# A nanobody against ArsD: interface mutations and their predicted effects

A valine on one helix of ArsD, the metallochaperone of a bacterial arsenite efflux transporter, sits where the CDR1 and CDR2 loops of this nanobody meet the target. Every structure described here is a prediction, and every statement about binding is inferred from those models, with no measurement behind it.

Target sequence: MATVEIYDPAMCCSTGVCGPSVDPALAQFSADVDWLGTAGVEVHRFGLSSEPGKFVENTEVGALLKDKGEEALPAVFVDGALRTTGRYPTRLELAEWTGAETERPGLPAAEQAESGGGCCAPGEC

Starting nanobody: QLQLQESGPGLVKPSETLSLTCTVSGGSDSIEYYLWSWIRQPPGKGLEWIGHILGNIHRRYNPSLENRVTISVDTSKNQFSLKLSSVTAADTAVYYCARDLGHRGHHYDFDYRGQGTLVTVSS

Modelled complex:
């Protein structure tokens, strides 16, 4: 089973200003992490302010920070291999790297509780 | 038990560089695995965060001071240091080193802090 490690920037940080207001991409990634969990993928997220030792222990992350500063974050690893820096990956990318299967396009996981696969209009099952 | 001690001159002339060192003792882990901060308290005022450092991989400074601040670490001596250039009387304060647990909003969160050292900027 795949393991995903995410090294997050310090978005709600020491400046007294949390990161950007609600960004749809950040909300989507949070949902993607939840989806990975339901698919049995082990996901670990580490924040720079809360778990600084993790950034030192992973020497590849440390090198990225030393070279590029916080612009290297977020850094995302799948099975120990660095996949993206400076951005969150898409659900499609995560599926490709982890082997997790996506459900039918466009439906959230809660609606996947329907059984049987009849063609129903929204709200009619 | 982890102990932090500030050292350096207590008197600095205007326009010169304030230089302090924090010596970390009593811990079992290497200093490079923790986030270390410098903070100060001017007379009669609240605490002001100056900046922090994580090993040789990351440092960040208070934007109001960043052009004058350098923080460095010497892991072989279990020390980290502050240099603040071009000081004025406004830089007179009690300076503290601390182990930084991060910030949430305007709250500083430190689990160990030194006793503090007064630095006076005066001719």
């Amino acid at each position: 089973m795949a393991t995903v490690e995410i090294y997050d920037p310090a978005m709600c940080c020491s400046t007294g200003v949390c990161g950007p207001s609600v960004d749809p991409a950040l909300a989507q990634f949070s949902a993607d992490v939840d989806w990975l969990g339901t698919a049995g993928v082990e996901v670990h997220r580490f924040g720079l302010s809360s778990e600084p030792g993790k950034f030192v222990e992973n020497t590849e992350v440390g090198a990225l920070l030393k070279d590029k500063g916080e612009e290297a974050l977020p850094a995302v690893f799948v099975d120990g291999a660095l996949r993206t820096t400076g951005r969150y990956p898409t659900r499609l990318e995560l599926a490709e790297w982890t082997g997790a299967e996506t459900e039918r396009p466009g439906l959230p996981a809660a609606e996947q509780a329907e059984s049987g696969g009849g063609c129903c209009a929204p709200g009619e099952c | 038990q982890l102990q932090l001690q500030e050292s350096g001159p207590g008197l600095v002339k205007p326009s010169e560089t304030l230089s302090l060192t924090c010596t970390v003792s009593g811990g079992s882990d290497s200093i490079e695995y923790y986030l270390w901060s410098w903070i100060r308290q001017p007379p009669g005022k609240g605490l002001e965060w100056i900046g922090h450092i994580l090993g040789n991989i990351h440092r960040r400074y208070n934007p109001s001071l960043e052009n004058r601040v350098t923080i460095s670490v010497d892991t072989s001596k279990n020390q980290f240091s502050l240099k603040l250039s071009s000081v004025t009387a406004a830089d007179t304060a009690v300076y503290y080193c601390a182990r930084d647990l991060g910030h949430r909003g305007h709250h500083y969160d430190f689990d160990y802090r030194g006793q503090g050292t007064l630095v006076t900027v005066s001719s």

Residues are numbered sequentially along each chain, without an antibody numbering scheme. The valine is target Val56, and in the starting design the binder's Tyr33, Leu54 and Ile57 gather around it. Binder Leu35 and Leu54 rest against target Pro52, while binder His58 lies against target Leu48 and Glu70.

## CDR2 and the target helices

Round 1 tests I57Y, which is predicted to be damaging. The binder's isoleucine fits against target Phe55, Val56 and Gly62, whereas the tyrosine variant cannot be placed on the target with confidence. Its contacts are therefore unknown, but a long ring with a polar tip may be too much for a spot that suits a compact aliphatic side chain. Ile57 stays.

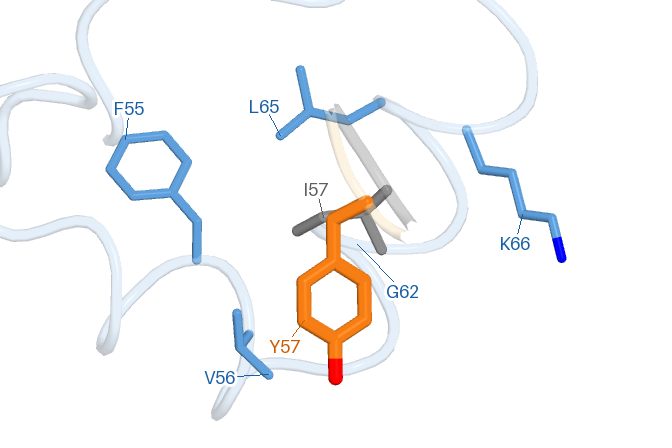
I57Y laid onto the earlier design's pose, with the old side chain in gray, the new one in orange, and target Phe55, Val56, Gly62, Leu65 and Lys66 in blue. Here and below, any dashes link polar atoms that lie close in one sampled model; a bond that most other predictions lack is treated as absent in the text.

Round 2 tests the neighboring N56D, which is predicted to be advantageous. The binder's asparagine only grazes target Lys66, but aspartate forms a salt bridge with it. The two side chains are nearly the same shape, so the added negative charge is the likely cause. The pose also shifts, bringing binder Pro63 against target Thr15. This variant becomes the best design so far.

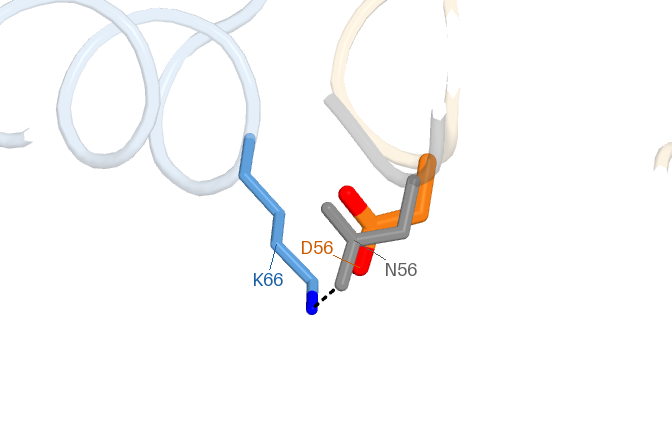
N56D beside target Lys66.

## CDR3 and the cysteine-rich loop

In round 3, G105L is predicted to be tolerated, ranking about level with the best design so far. Binder Gly105 brushes target Cys13 and Ser14, and the leucine instead settles against target Cys18. The contact between binder Pro63 and target Thr15 is lost. The new hydrophobic contact comes with no net gain, and the mutation is not kept.

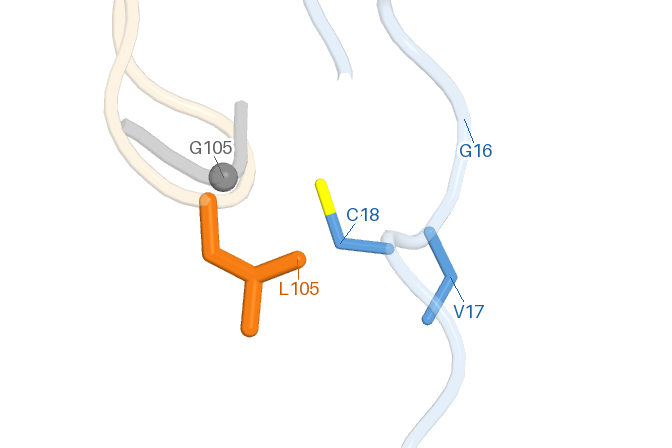
G105L with target Gly16, Val17 and Cys18.

Round 4 puts G105R at the same position, and predicted affinity is essentially unchanged. The arginine finds no lasting partner on the target, the pose shifts, and binder Pro63 again leaves target Thr15. Since glycine, leucine and arginine fare alike, this position seems to contribute little. Gly105 is retained.

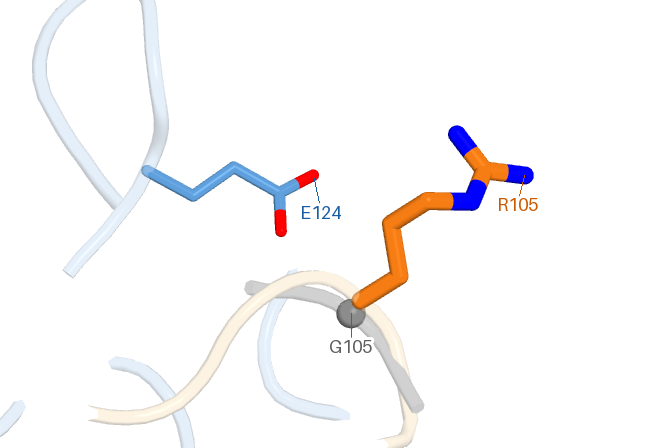
G105R with target Glu124.

Y108P, in round 5, is predicted to be harmless, though no improvement. The binder's tyrosine leans on target Ser14, while proline makes no consistent contact, and binder Pro63 also parts from target Thr15. Losing both contacts at no evident cost suggests that this stretch of the target loop is peripheral. The design keeps Tyr108.

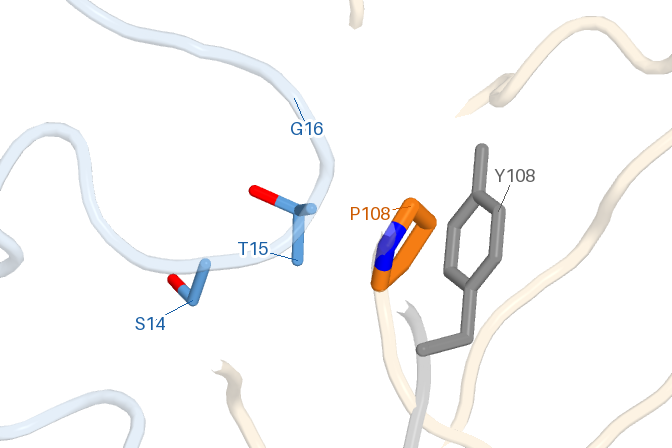
Y108P with target Ser14, Thr15 and Gly16.

## CDR1 at target Val56

Round 6 introduces Y33H, which is computed to be unfavorable. Tyrosine and histidine both lie against target Val56 and make a backbone-to-backbone hydrogen bond with target Gly53, so the direct contacts do not explain the result. The pose shifts and binder Pro63 loses target Thr15, but that loss was tolerated in earlier rounds. Possibly the smaller, more polar ring covers the valine less well. Tyr33 stays.

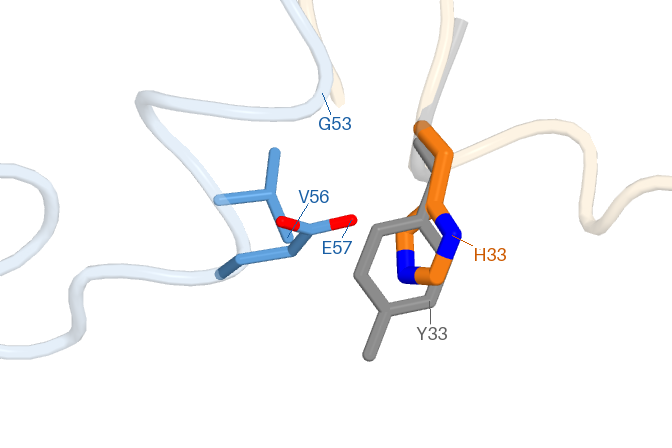
Y33H with target Gly53, Val56 and Glu57.

## CDR3 near target Ser49

Round 7 introduces L101A, which is computed to be favorable. Binder Leu101 has only a glancing contact with target Ser49, and alanine has no stable contact at all. The pose shifts, binder Arg60 loses its salt bridge with target Glu70, and binder Pro63 leaves target Thr15. These changes do not account for the gain, although removing a bulky, little-used side chain might let the loop settle better. Ala101 joins Asp56 in the best design so far.

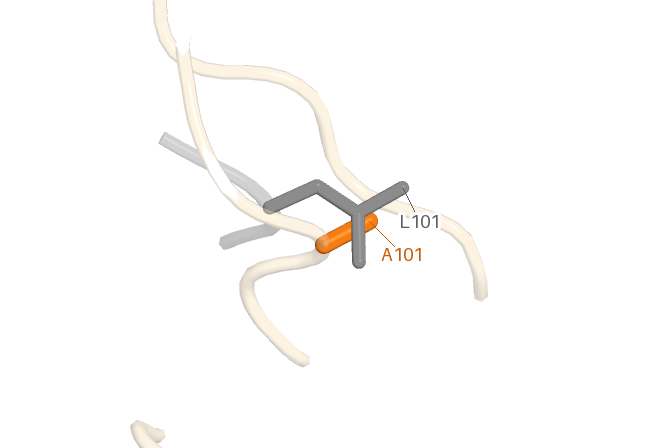
L101A, with no target residue close enough to be drawn.

## CDR2 at target Lys66

In round 8, D56W is expected to reduce affinity sharply. The binder's salt bridge to target Lys66 gives way to a marginal contact from the tryptophan. In the shifted pose, binder Ile57 comes away from target Phe55 and Leu65. Binder His58 gains contact with target Leu65, and binder Arg60 pairs with target Glu70 again, but these do not compensate. The large ring probably both removes the charge pair and disturbs the packing next door. Asp56 is retained.

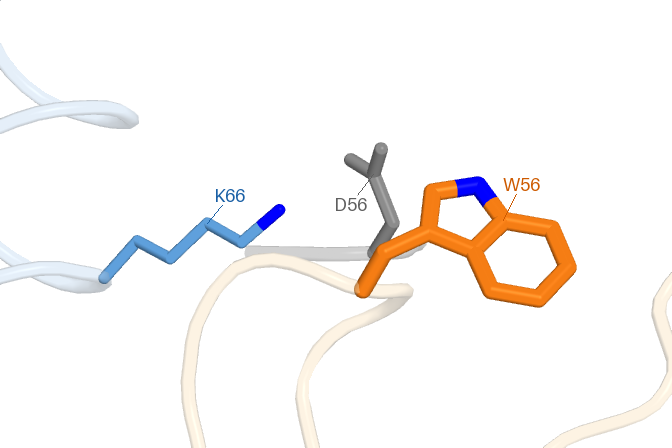
D56W beside target Lys66.

Round 9 restores the starting residue with D56N, and predicted affinity is lower. Asparagine hardly engages target Lys66, and the salt bridge is gone, although the one between binder Arg60 and target Glu70 returns. Together with rounds 2 and 8, this suggests that losing the charge at binder position 56 has a cost, and that adding bulk raises it. The design keeps Asp56.

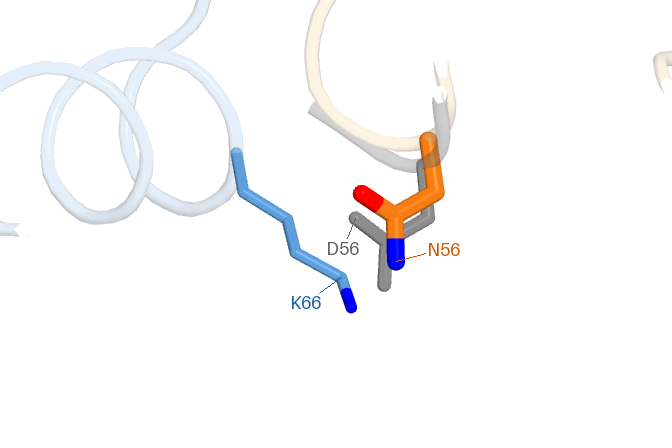
D56N beside target Lys66.

## Flanking positions in CDR1 and CDR2

Round 10 shortens a CDR1 side chain with E32D, which is predicted to be neutral. Either acid only skims target Val56. Binder Arg60 regains its salt bridge with target Glu70, to no apparent benefit, and the mutation is not carried forward.

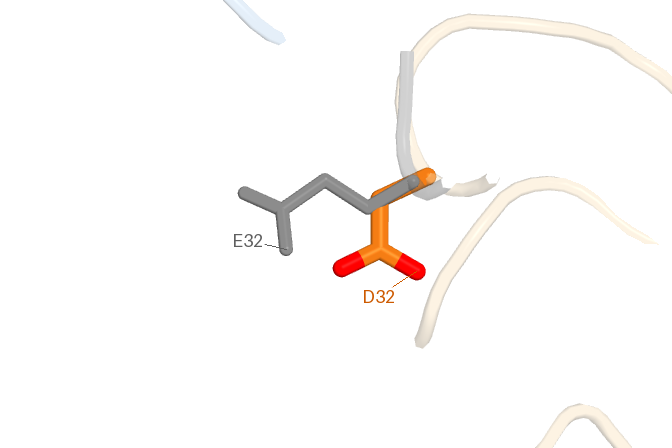
E32D, with no target residue near enough to be shown.

R60Y, in round 11, is predicted to be harmful. In the best design so far, this CDR2 arginine is only loosely in touch with target Ala10 and Glu70. The tyrosine rests on target Ser14 instead, and the pose shifts. Arginine pairs with Glu70 in several related models, so a positive charge may be useful here even when the bridge is not fully formed. Arg60 stays.

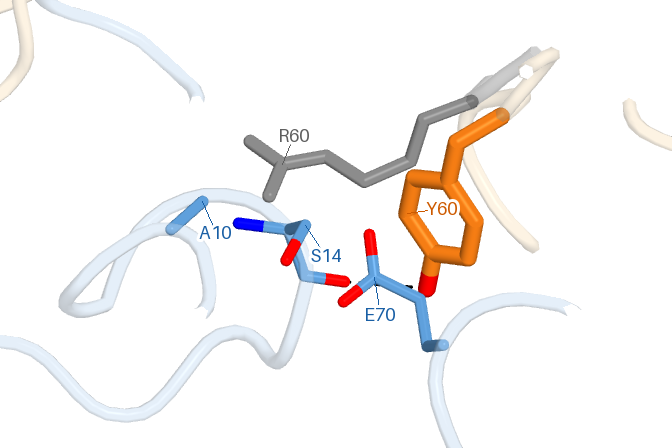
R60Y with target Ala10, Ser14 and Glu70.

Round 12 tests Y34L in CDR1, and the mutation is computed to be unfavorable. Both side chains make only faint contact with target Pro52, so the interface offers no clear explanation. The tyrosine may help to position its binder neighbors, Tyr33 and Leu35. It remains in the design.

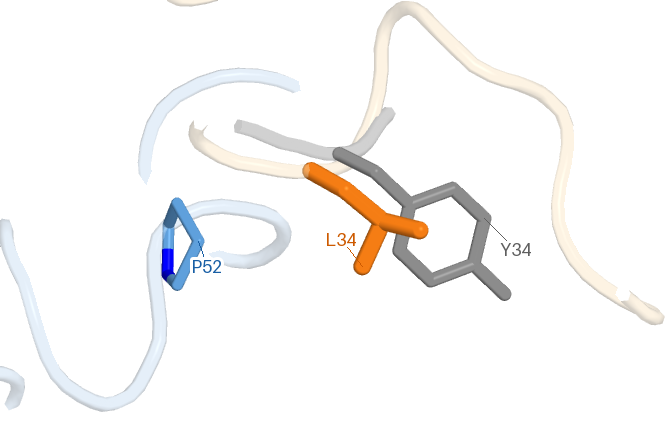
Y34L beside target Pro52.

In round 13, E32W is predicted to be tolerated, with no real change in rank. Like glutamate, tryptophan scarcely reaches target Val56. As the pose shifts, binder Ile57 gains contact with target Lys66 and binder Arg60 pairs with target Glu70, while binder Leu35 loses target Ser49. Two acids and a large aromatic residue perform alike, which suggests that binder position 32 is permissive. Glu32 is kept.

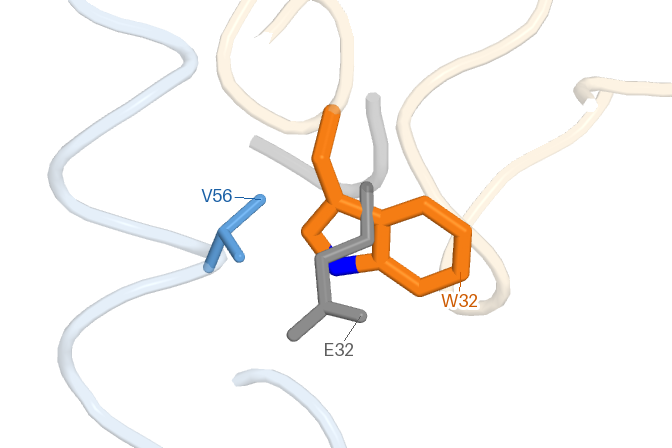
E32W beside target Val56.

## The target segment from Leu48 to Pro52

Round 14 makes the CDR1 mutation L35R, which is expected to reduce affinity. The binder's leucine sits against target Ser49 and Pro52. Arginine keeps the proline contact and adds hydrogen bonds to the backbone of target Leu48 and Ser49. With a shift in pose, binder His103 gains a backbone hydrogen bond to target Ser49, and binder Ile57 meets target Lys66. However, Ile57 loses target Phe55, and binder Tyr33 loses its backbone bond to target Gly53. The new hydrogen bonds probably do not repay that disruption and the cost of taking a charge out of water. Leu35 stays.

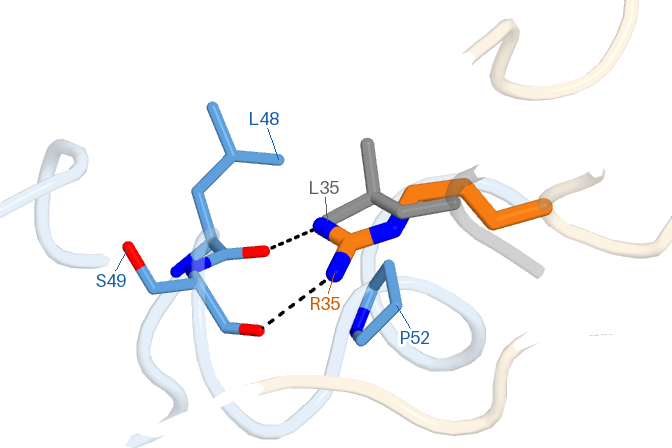
L35R with target Leu48, Ser49 and Pro52.

Round 15 makes the CDR3 mutation D100E, which is expected to enhance affinity. Binder Asp100 has no persistent contact with the target, whereas glutamate forms a hydrogen bond with target Ser49. The charge is the same, so the gain plausibly comes from the extra methylene that lets the carboxylate reach the serine. Glu100 is carried forward.

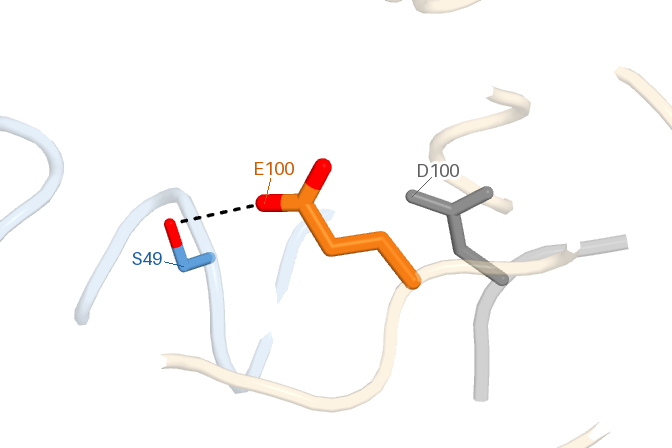
D100E beside target Ser49.

## The whole interface

The best design overall carries N56D, L101A and D100E. It is computed to be far more favorable than the starting nanobody, and its interface is modelled with moderate confidence.

Final nanobody: QLQLQESGPGLVKPSETLSLTCTVSGGSDSIEYYLWSWIRQPPGKGLEWIGHILGDIHRRYNPSLENRVTISVDTSKNQFSLKLSSVTAADTAVYYCAREAGHRGHHYDFDYRGQGTLVTVSS

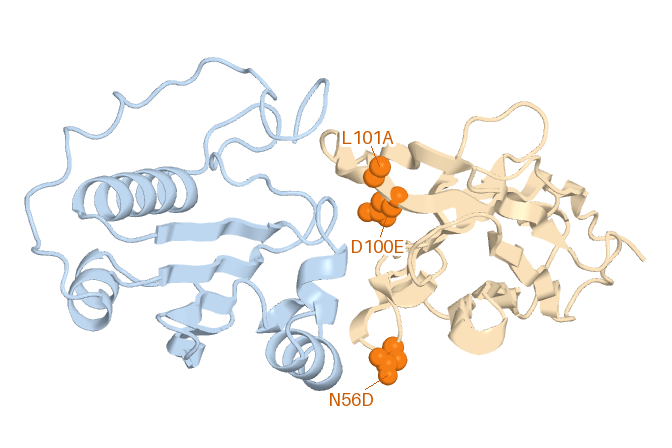
The final complex, with the target in pale blue, the binder in pale orange, and the side chains changed by N56D, L101A and D100E as orange spheres.

The predictions favor a largely hydrophobic center over target Pro52, Phe55 and Val56. On the binder, that means tyrosine at position 33, leucine at 35 and isoleucine at 57, with Tyr34 retained alongside. Binder Leu54 and His58 add packing, Gly102 makes a backbone hydrogen bond to target Ser49, and His103 lies against target Met11, although none of these binder positions was varied.

Around that center, the models prefer polar side chains of matching charge and reach: binder Asp56 for target Lys66, binder Glu100 for target Ser49, and binder Arg60 for target Glu70, a salt bridge that is present in the final model. A small side chain is favored over leucine at binder position 101, while positions 32, 105 and 108 are indifferent to the substitutions tried.

The predictions argue against large aromatic rings at binder positions 56 and 57, removing the charge at 56 or 60, replacing the tyrosines at 33 and 34 with the smaller residues tried, and placing arginine at 35, even though it adds hydrogen bonds.